The target was bacterial ribonuclease 3.

Target sequence: MKSGAIGRFLEKKGLSGSKEIEEALTHKSAELPHYERLEFLGDAVIGLVVSEFLYENFYHEDVGEMARLKGYLVSRDVLYRIGVKNRIAEAAKTGNTLKRAEIRKNKNIVSDMVESVIGAVYLLLGLEETRALINTVYSSEYKLIKKKRDLGDYKSELQMKSLGAGYGLPEYTITKSAGKEHSKRFYVAAGINGIIRGRGSGASLKEAEQSAAKQALKKHF

Starting nanobody, numbered sequentially along the chain: QLQLVETGGGLVKPGGSLRLSCVVSGFIVSNYIMAWVRQAPGKELEWVSSINPILDETYYEDSVKGRFTISTDNAKNTLYLQMSSLKPEDTAVYYCARQLYFDPGGLGALVHWGQGTQVTVSS

Folding the sequences together gives this model.
Amino acid sequence: MKSGAIGRFLEKKGLSGSKEIEEALTHKSAELPHYERLEFLGDAVIGLVVSEFLYENFYHEDVGEMARLKGYLVSRDVLYRIGVKNRIAEAAKTGNTLKRAEIRKNKNIVSDMVESVIGAVYLLLGLEETRALINTVYSSEYKLIKKKRDLGDYKSELQMKSLGAGYGLPEYTITKSAGKEHSKRFYVAAGINGIIRGRGSGASLKEAEQSAAKQALKKHF
Amino acid sequence: QLQLVETGGGLVKPGGSLRLSCVVSGFIVSNYIMAWVRQAPGKELEWVSSINPILDETYYEDSVKGRFTISTDNAKNTLYLQMSSLKPEDTAVYYCARQLYFDPGGLGALVHWGQGTQVTVSS
Repeated sequence: MKSGAIGRFLEKKGLSGSKEIEEALTHKSAELPHYERLEFLGDAVIGLVVSEFLYENFYHEDVGEMARLKGYLVSRDVLYRIGVKNRIAEAAKTGNTLKRAEIRKNKNIVSDMVESVIGAVYLLLGLEETRALINTVYSSEYKLIKKKRDLGDYKSELQMKSLGAGYGLPEYTITKSAGKEHSKRFYVAAGINGIIRGRGSGASLKEAEQSAAKQALKKHF
Repeated sequence: QLQLVETGGGLVKPGGSLRLSCVVSGFIVSNYIMAWVRQAPGKELEWVSSINPILDETYYEDSVKGRFTISTDNAKNTLYLQMSSLKPEDTAVYYCARQLYFDPGGLGALVHWGQGTQVTVSS
């Protein structure tokens, strides 16, 4: 755990040996105070911070898509990946009946322990410090969803505005492609009502179309 | 309301030094990843440096490594960029910004920009 962001944070704050962190890393098989109550608290704190991130940065999305993104971000699969990256299983305290190799493969235990450590940090340091830690450990996931959102938005937004203005669907035309077969750059024009309204480029046709749509939105809507 | 105000720019000879300041209100600087970006005349925006004060990690664009130092002062809620061994190609308007997630060289993660401060490196 010391090599991951969670472990480095705990060491910096002098929390590695605290009772709350030890409890957060204790599985019920150890017959000691264990992580379940801290997990309950940590789930709520993670949900709040992830919801804040989506509210601040995805304000163009409808509530249904925001709920889908939140469901993804707080999913066991995402929490498990965070736990593996932070080597949570290596710090777990268990009884004799549960091997560490079994913990490493158990998505439920690993994800629960991520939440329980967050719950402990919240009790010890409060919301501001805990928000900062959550946003740090979610960094790769935030990057992933932000990049996908950016690539999909401009074409959809341009379509909605073009249809709303009575201009029909935008049309995208490849105007040039250049470079080697697997490193090509595409150049695209976005036409509305028979008139070119934006131009863009990218490493893929999809990226070039989004770039052209973005220019059309900026210039004409 | 969030506000970021850059100061400390000016005219300096090659080899000289400047310290840029970004005074922040509306959030606590040490709880967020912060960045400096710049725009030279007629050029696109370029990421310069980022700091993650939660993990005490700093990052620099290759051309400024060893010459620039990013830091924060929590008591003053201020982000700094100490620039030394300045070159004419460092001439730009410098902006501070809050970074949503760490992405070195990625400008898409940057929000809440300041108004900028001019740095001119000329003989």

Every binding outcome here was computed from the interface of a predicted structure, and nothing was measured.

## Variant 1: L55G

From what the model said, L55G likely diminished binding. In the starting design, this CDR2 leucine lay against target A5 and T136, whereas the glycine variant could not be placed reliably on the target. Glycine removes the nonpolar side chain and loosens the backbone, and either could have mattered. The start remained the incumbent.

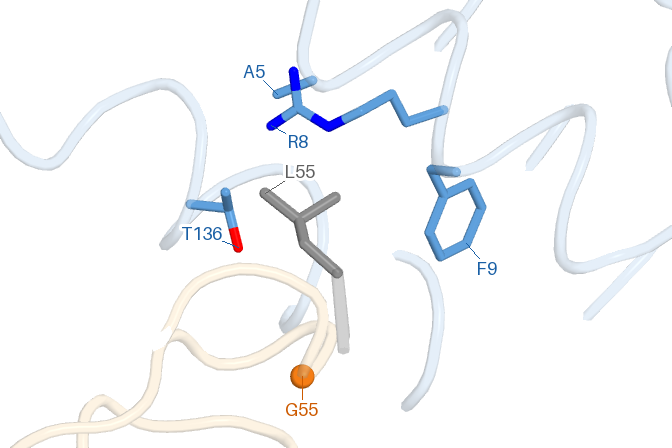
L55G near target A5, R8, F9 and T136, with the old side chain in gray, the new residue in orange and the target's residues in blue. Only one of the repeated predictions is pictured each time, with dashes for its possible hydrogen bonds; the discussion ignores those that don't recur across predictions.

## Variant 2: I54L

With I54L in place, the nanobody was predicted to bind about as before. Like isoleucine, leucine at this CDR2 position touched target F9 and A132 and made a backbone hydrogen bond to K12. It also reached target L133. Nearby, target T136 gained a hydrogen bond from binder N52 but lost its contact with binder L55. The gains and the loss may have cancelled, and the mutation was not kept.

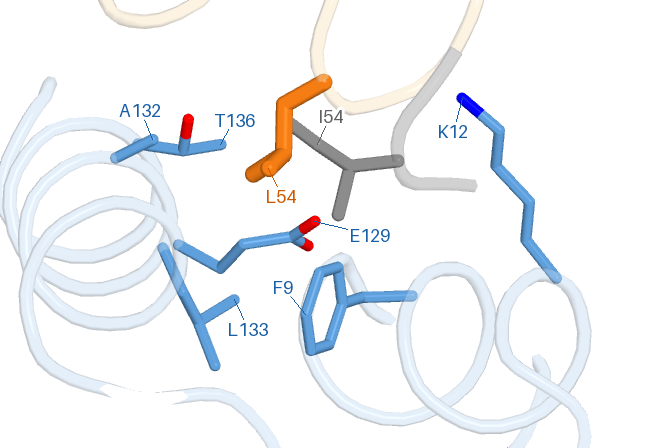
I54L with target F9, K12, A132, L133 and T136.

## Variant 3: N31D and V111I

Predicted binding after N31D and V111I was reduced. Binder N31, in CDR1, had hydrogen-bonded to target E128, while V111, in CDR3, had no consistent partner. The variant gave no dependable pose. Repulsion between the new aspartate and that glutamate is plausible, though the two mutations were not separated. Both were dropped.

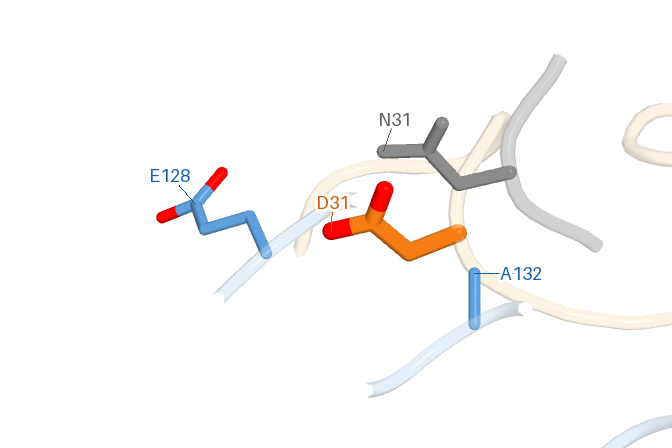
N31D beside target E128 and A132.

## Variant 4: L55E and Y101D

With L55E and Y101D, the modelled grip on the target was far looser than before. Binder L55 had touched target A5 and T136, and the CDR3 residue Y101 had rested against target S139, K143 and K146. No trustworthy pose emerged. Both mutations put a carboxylate where a side chain had been packing, so either may have cost buried surface. The incumbent stood.

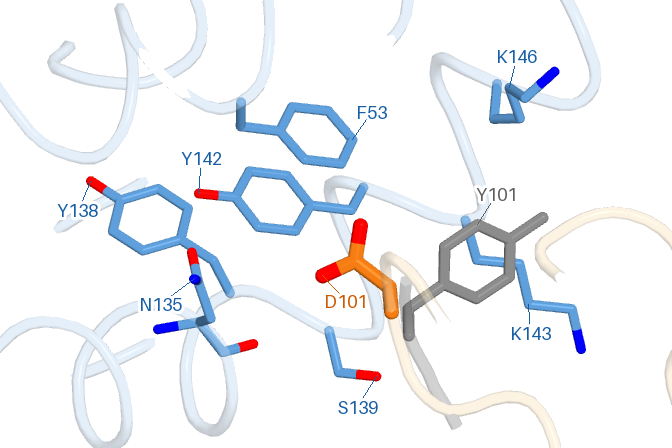
Y101D laid onto the earlier design's pose, near target F53, S139, Y142, K143 and K146.

## Variant 5: Y32N and Y101D

Judged against the incumbent, Y32N with Y101D conferred diminished predicted binding. Binder Y32, in CDR1, had no stable contact to lose, which casts suspicion on the removal of the Y101 ring, although the variant's pose was too uncertain to tell. An acid might seem a good match for target K143 and K146, but lysines also have long aliphatic stems that suit an aromatic neighbour. Neither mutation was retained.

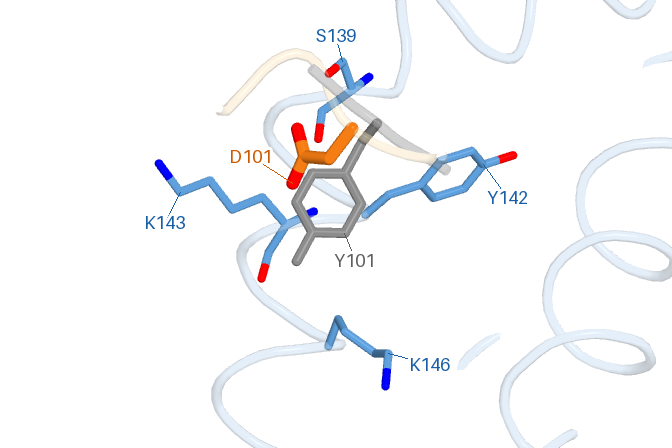
Y101D superposed on the earlier pose, with target S139, Y142, K143 and K146.

## Variant 6: I54W

According to the model, I54W likely weakened binding. Isoleucine had fitted against target F9 and A132, and with tryptophan the nanobody found no convincing placement. The indole was probably too bulky for this patch between helices, so isoleucine stayed.

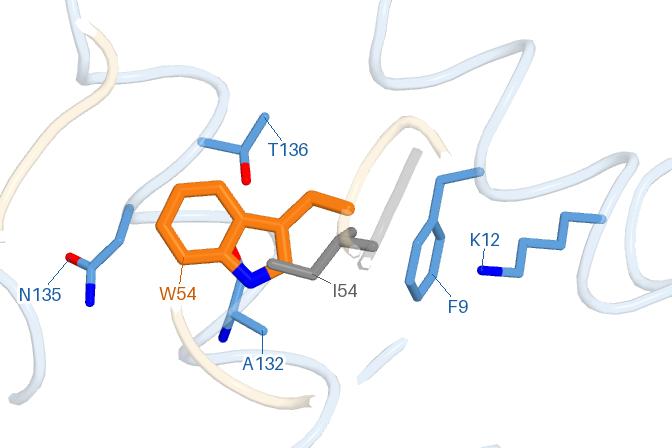
I54W laid onto the earlier pose, among target F9, K12, A132, N135 and T136.

## Variant 7: I54Y

Once I54Y was introduced, the nanobody was predicted to bind more loosely. Again, no reliable pose replaced the packing against target F9 and A132. Together with the tryptophan result, this suggested that the site accommodates a branched aliphatic group more readily than a large ring. The start was still the incumbent.

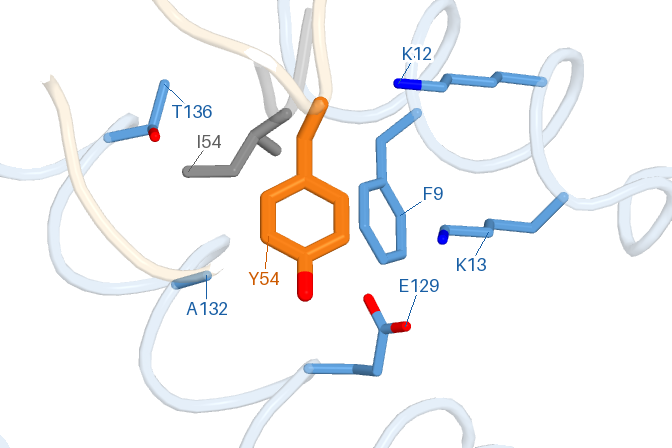
I54Y laid onto the earlier pose, near target F9, K12, E129, A132 and T136.

## Variant 8: N31S and L110V

Computed binding after N31S and L110V was improved. Serine kept the hydrogen bond to target E128 and added another to its backbone. Binder Y32 now leaned on target R131 and binder I54 reached target L133, although binder L55 lost target T136.

Neither leucine nor valine at CDR3 position 110 made a persistent contact. The shorter serine may have let CDR1 settle closer to the helix, but an indirect effect of the valine cannot be excluded. This double mutant became the incumbent.

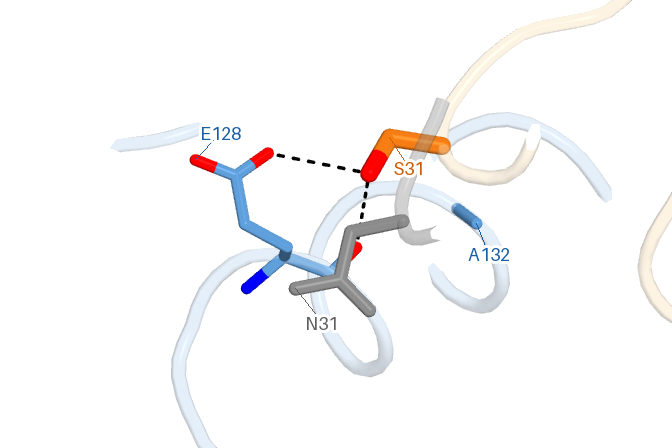
N31S beside target E128 and A132.

## Variant 9: R98N and Y101E

The predicted grip of the R98N and Y101E variant was much looser than before. In CDR3, R98 had formed a salt bridge with target E56, and Y101 had lain along target S139, Y142, K143 and K146. The variant could not be positioned with confidence. Losing an ion pair and a broad aromatic contact together probably explains the drop, in unknown shares. Both mutations were discarded.

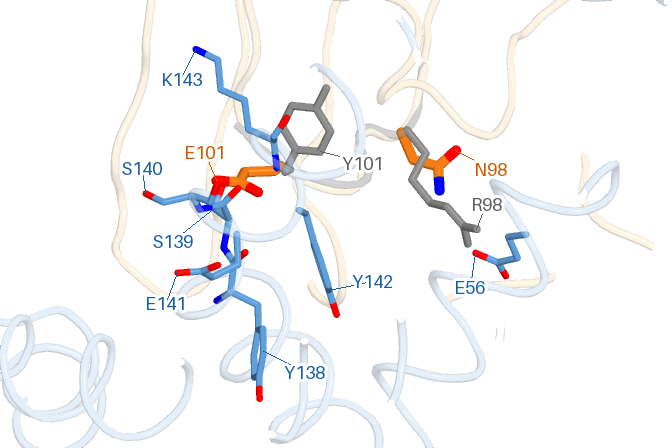
Y101E and R98N laid onto the earlier pose, with target E56, S139, Y142 and K143.

## Variant 10: I54L

Against the incumbent carrying S31 and V110, I54L conferred improved predicted binding. Leucine touched the same target residues as isoleucine had: F9, A132, L133 and T136. The gains lay elsewhere, in hydrogen bonds from the backbone of binder S31 to target N135 and from binder N52 to target T136.

This mutation had been neutral in the starting design, so its value depended on the background. Perhaps leucine's different branching now let both loops seat well together. It was carried forward.

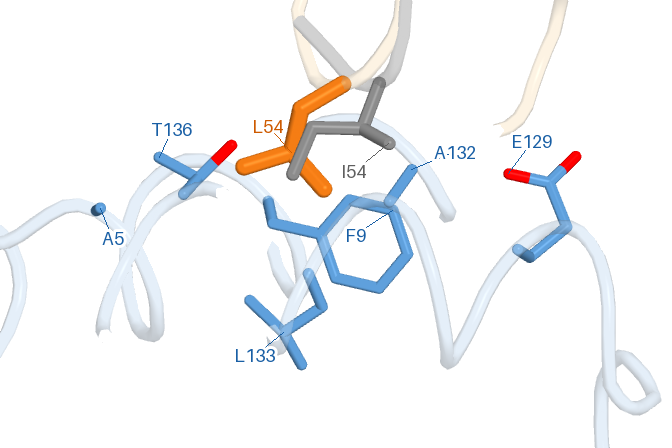
I54L with the old binder laid onto the new pose, among target F9, A132, L133 and T136.

## Variant 11: G106D

The model indicated that G106D likely enhanced binding. This CDR3 glycine had no regular partner, whereas aspartate formed a salt bridge with target K147. Binder H112 also gained a hydrogen bond to target N57. Here an acid could apparently exploit the lysine-rich surface without sacrificing a packing side chain, and D106 joined the incumbent.

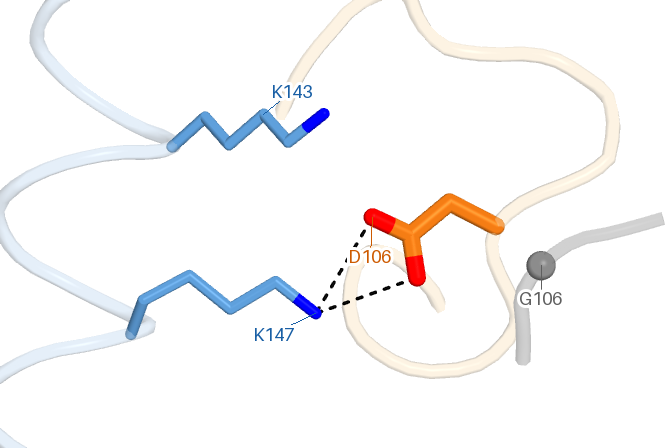
G106D with target K143 and K147.

## Variant 12: G108S

With G108S, the nanobody was expected to bind much as before. The backbone hydrogen bond from this CDR3 position to target K146 persisted, and serine added a hydrogen bond to target K147. Such a bond may do little more than replace one to water. The incumbent kept its glycine.

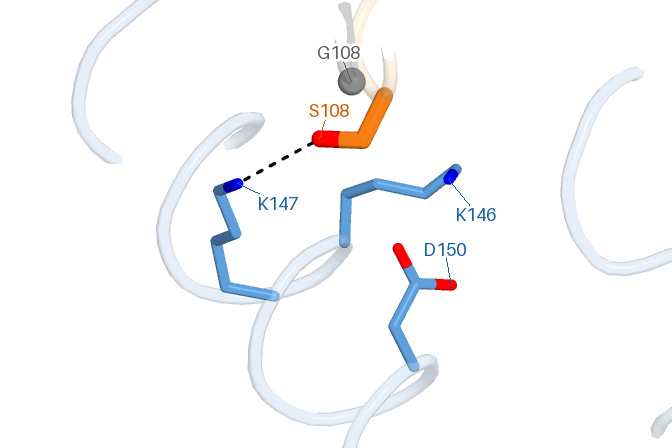
G108S with the old binder laid onto the new pose, near target K146, K147 and D150.

## Variant 13: Y101E and H112N

Modelled binding after Y101E and H112N was sharply reduced. The mutations removed the ring lying on target S139, Y142, K143 and K146, along with the CDR3 histidine bonded to target N57, and left no credible pose. Every variant with an acid at binder position 101 had now fared worse, though always alongside a second mutation. The incumbent was unchanged.

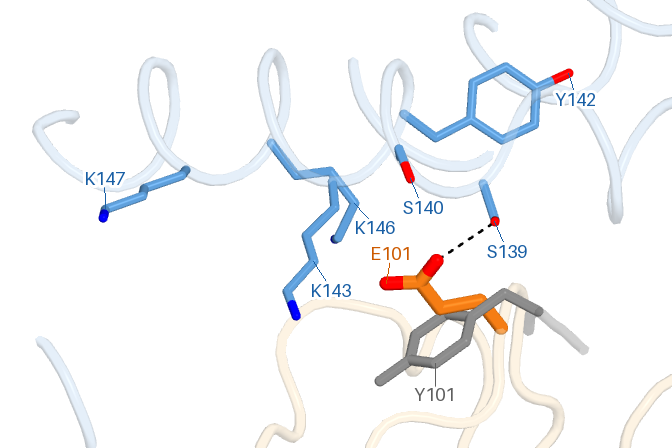
Y101E among target S139, Y142, K143, K146 and K147.

## Variant 14: F102D

The F102D variant's computed grip was tighter than before. Both residues at this CDR3 position hydrogen-bonded to target S139 through the backbone, so the local contacts do not explain the gain. Elsewhere, binder D106 acquired a salt bridge to target K143, while binder E57 lost its bridge to target R8. Exchanging an apparently idle ring for negative charge near the target's lysines may have helped. This variant became the incumbent.

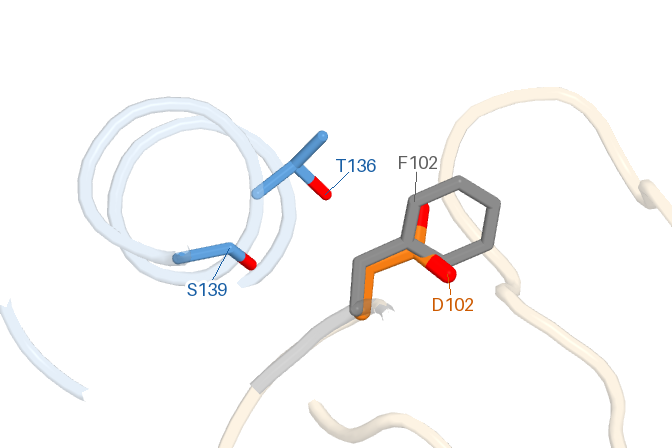
F102D beside target T136 and S139.

## Variant 15: Y32P

Relative to the incumbent, Y32P greatly diminished predicted binding. Tyrosine had rested on target R131, but proline made no lasting contact and the pose shifted. Binder I28 came away from target E128, and binder S31 lost its hydrogen bonds to target R131 and the E128 backbone. New contacts from binder V29 to target E52 and binder S30 to target E56 evidently did not compensate. Proline probably distorted CDR1 as well as removing the ring, and it was rejected.

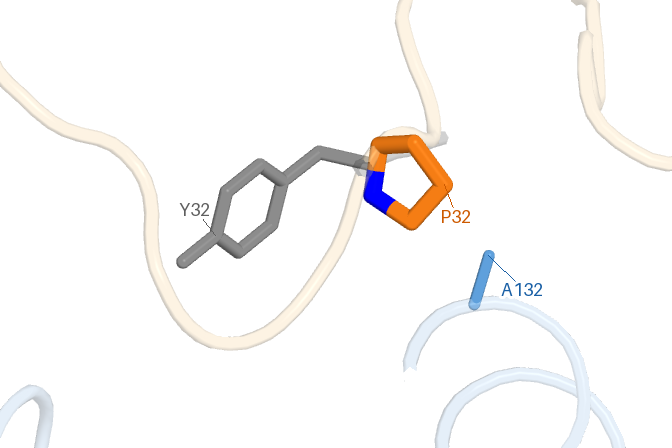
Y32P with the old binder laid onto the new pose, near target A132.

## Variant 16: L54I

By the model's account, the reversion L54I likely weakened binding by a large margin. Isoleucine retained target F9 and A132 but lost L133 and T136, and the backbone hydrogen bond to target K12 passed from binder position 55 to 54. Binder S31 gave up hydrogen bonds to target R131 and N135 while gaining one to E128, and binder E57 recovered its bridge to target R8. A small change in CDR2 branching thus seemed to affect how CDR1 sat. Leucine stayed.

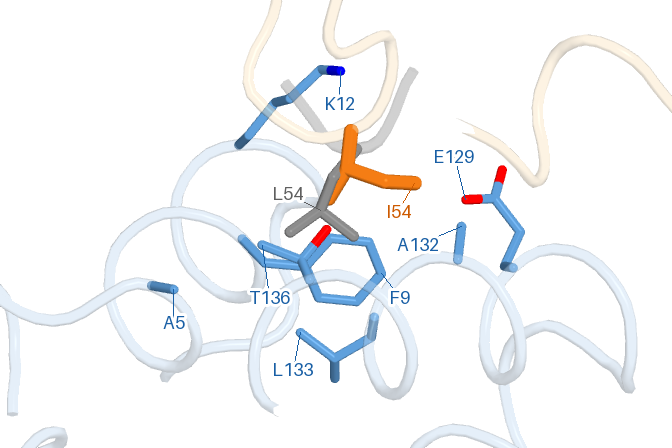
L54I among target F9, K12, A132, L133 and T136.

## What the predictions favored

The best design overall was variant 14, which carried N31S, I54L, F102D, G106D and L110V. It was predicted to bind far better than the start, with a confidently modelled interface.

Its sequence: QLQLVETGGGLVKPGGSLRLSCVVSGFIVSSYIMAWVRQAPGKELEWVSSINPLLDETYYEDSVKGRFTISTDNAKNTLYLQMSSLKPEDTAVYYCARQLYDDPGDLGAVVHWGQGTQVTVSS

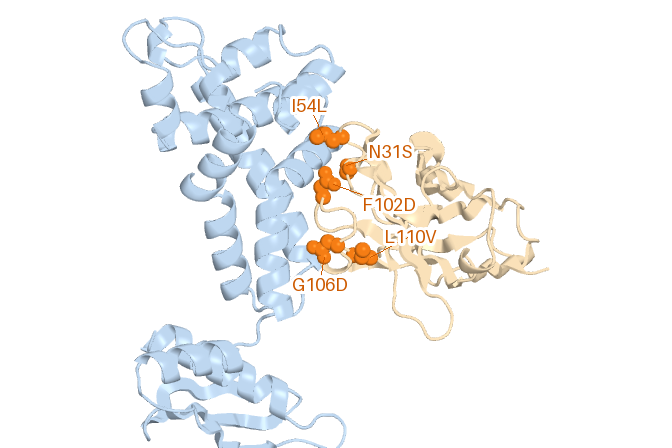
The final complex, with the target in pale blue, the binder in pale orange and the side chains that differ from the start as orange spheres.

The predictions favored a medium-sized aliphatic side chain at binder position 54 against target F9, A132, L133 and T136, with leucine preferred once S31 and V110 were present. Beside it, binder L55 covered target R8, F9 and K12, with polar support from binder N52 and D56. In CDR1, the preferred arrangement was a small hydrogen-bonding residue at 31, facing target E128, R131 and N135, and tyrosine at 32 against target R131.

In CDR3, the favored designs kept R98 opposite target E56, with L100 and the aromatic Y101 packed against the target's helices. Acids suited binder positions 102, 103 and 106, the last two pairing with target K143.

The predictions argued against large rings at binder position 54, glycine at 55 and proline at 32. On the less direct evidence of double mutants, they also disfavored acids at 31, 55 and 101. Added negative charge was predicted to help near this target's lysines only where it displaced no packing contact.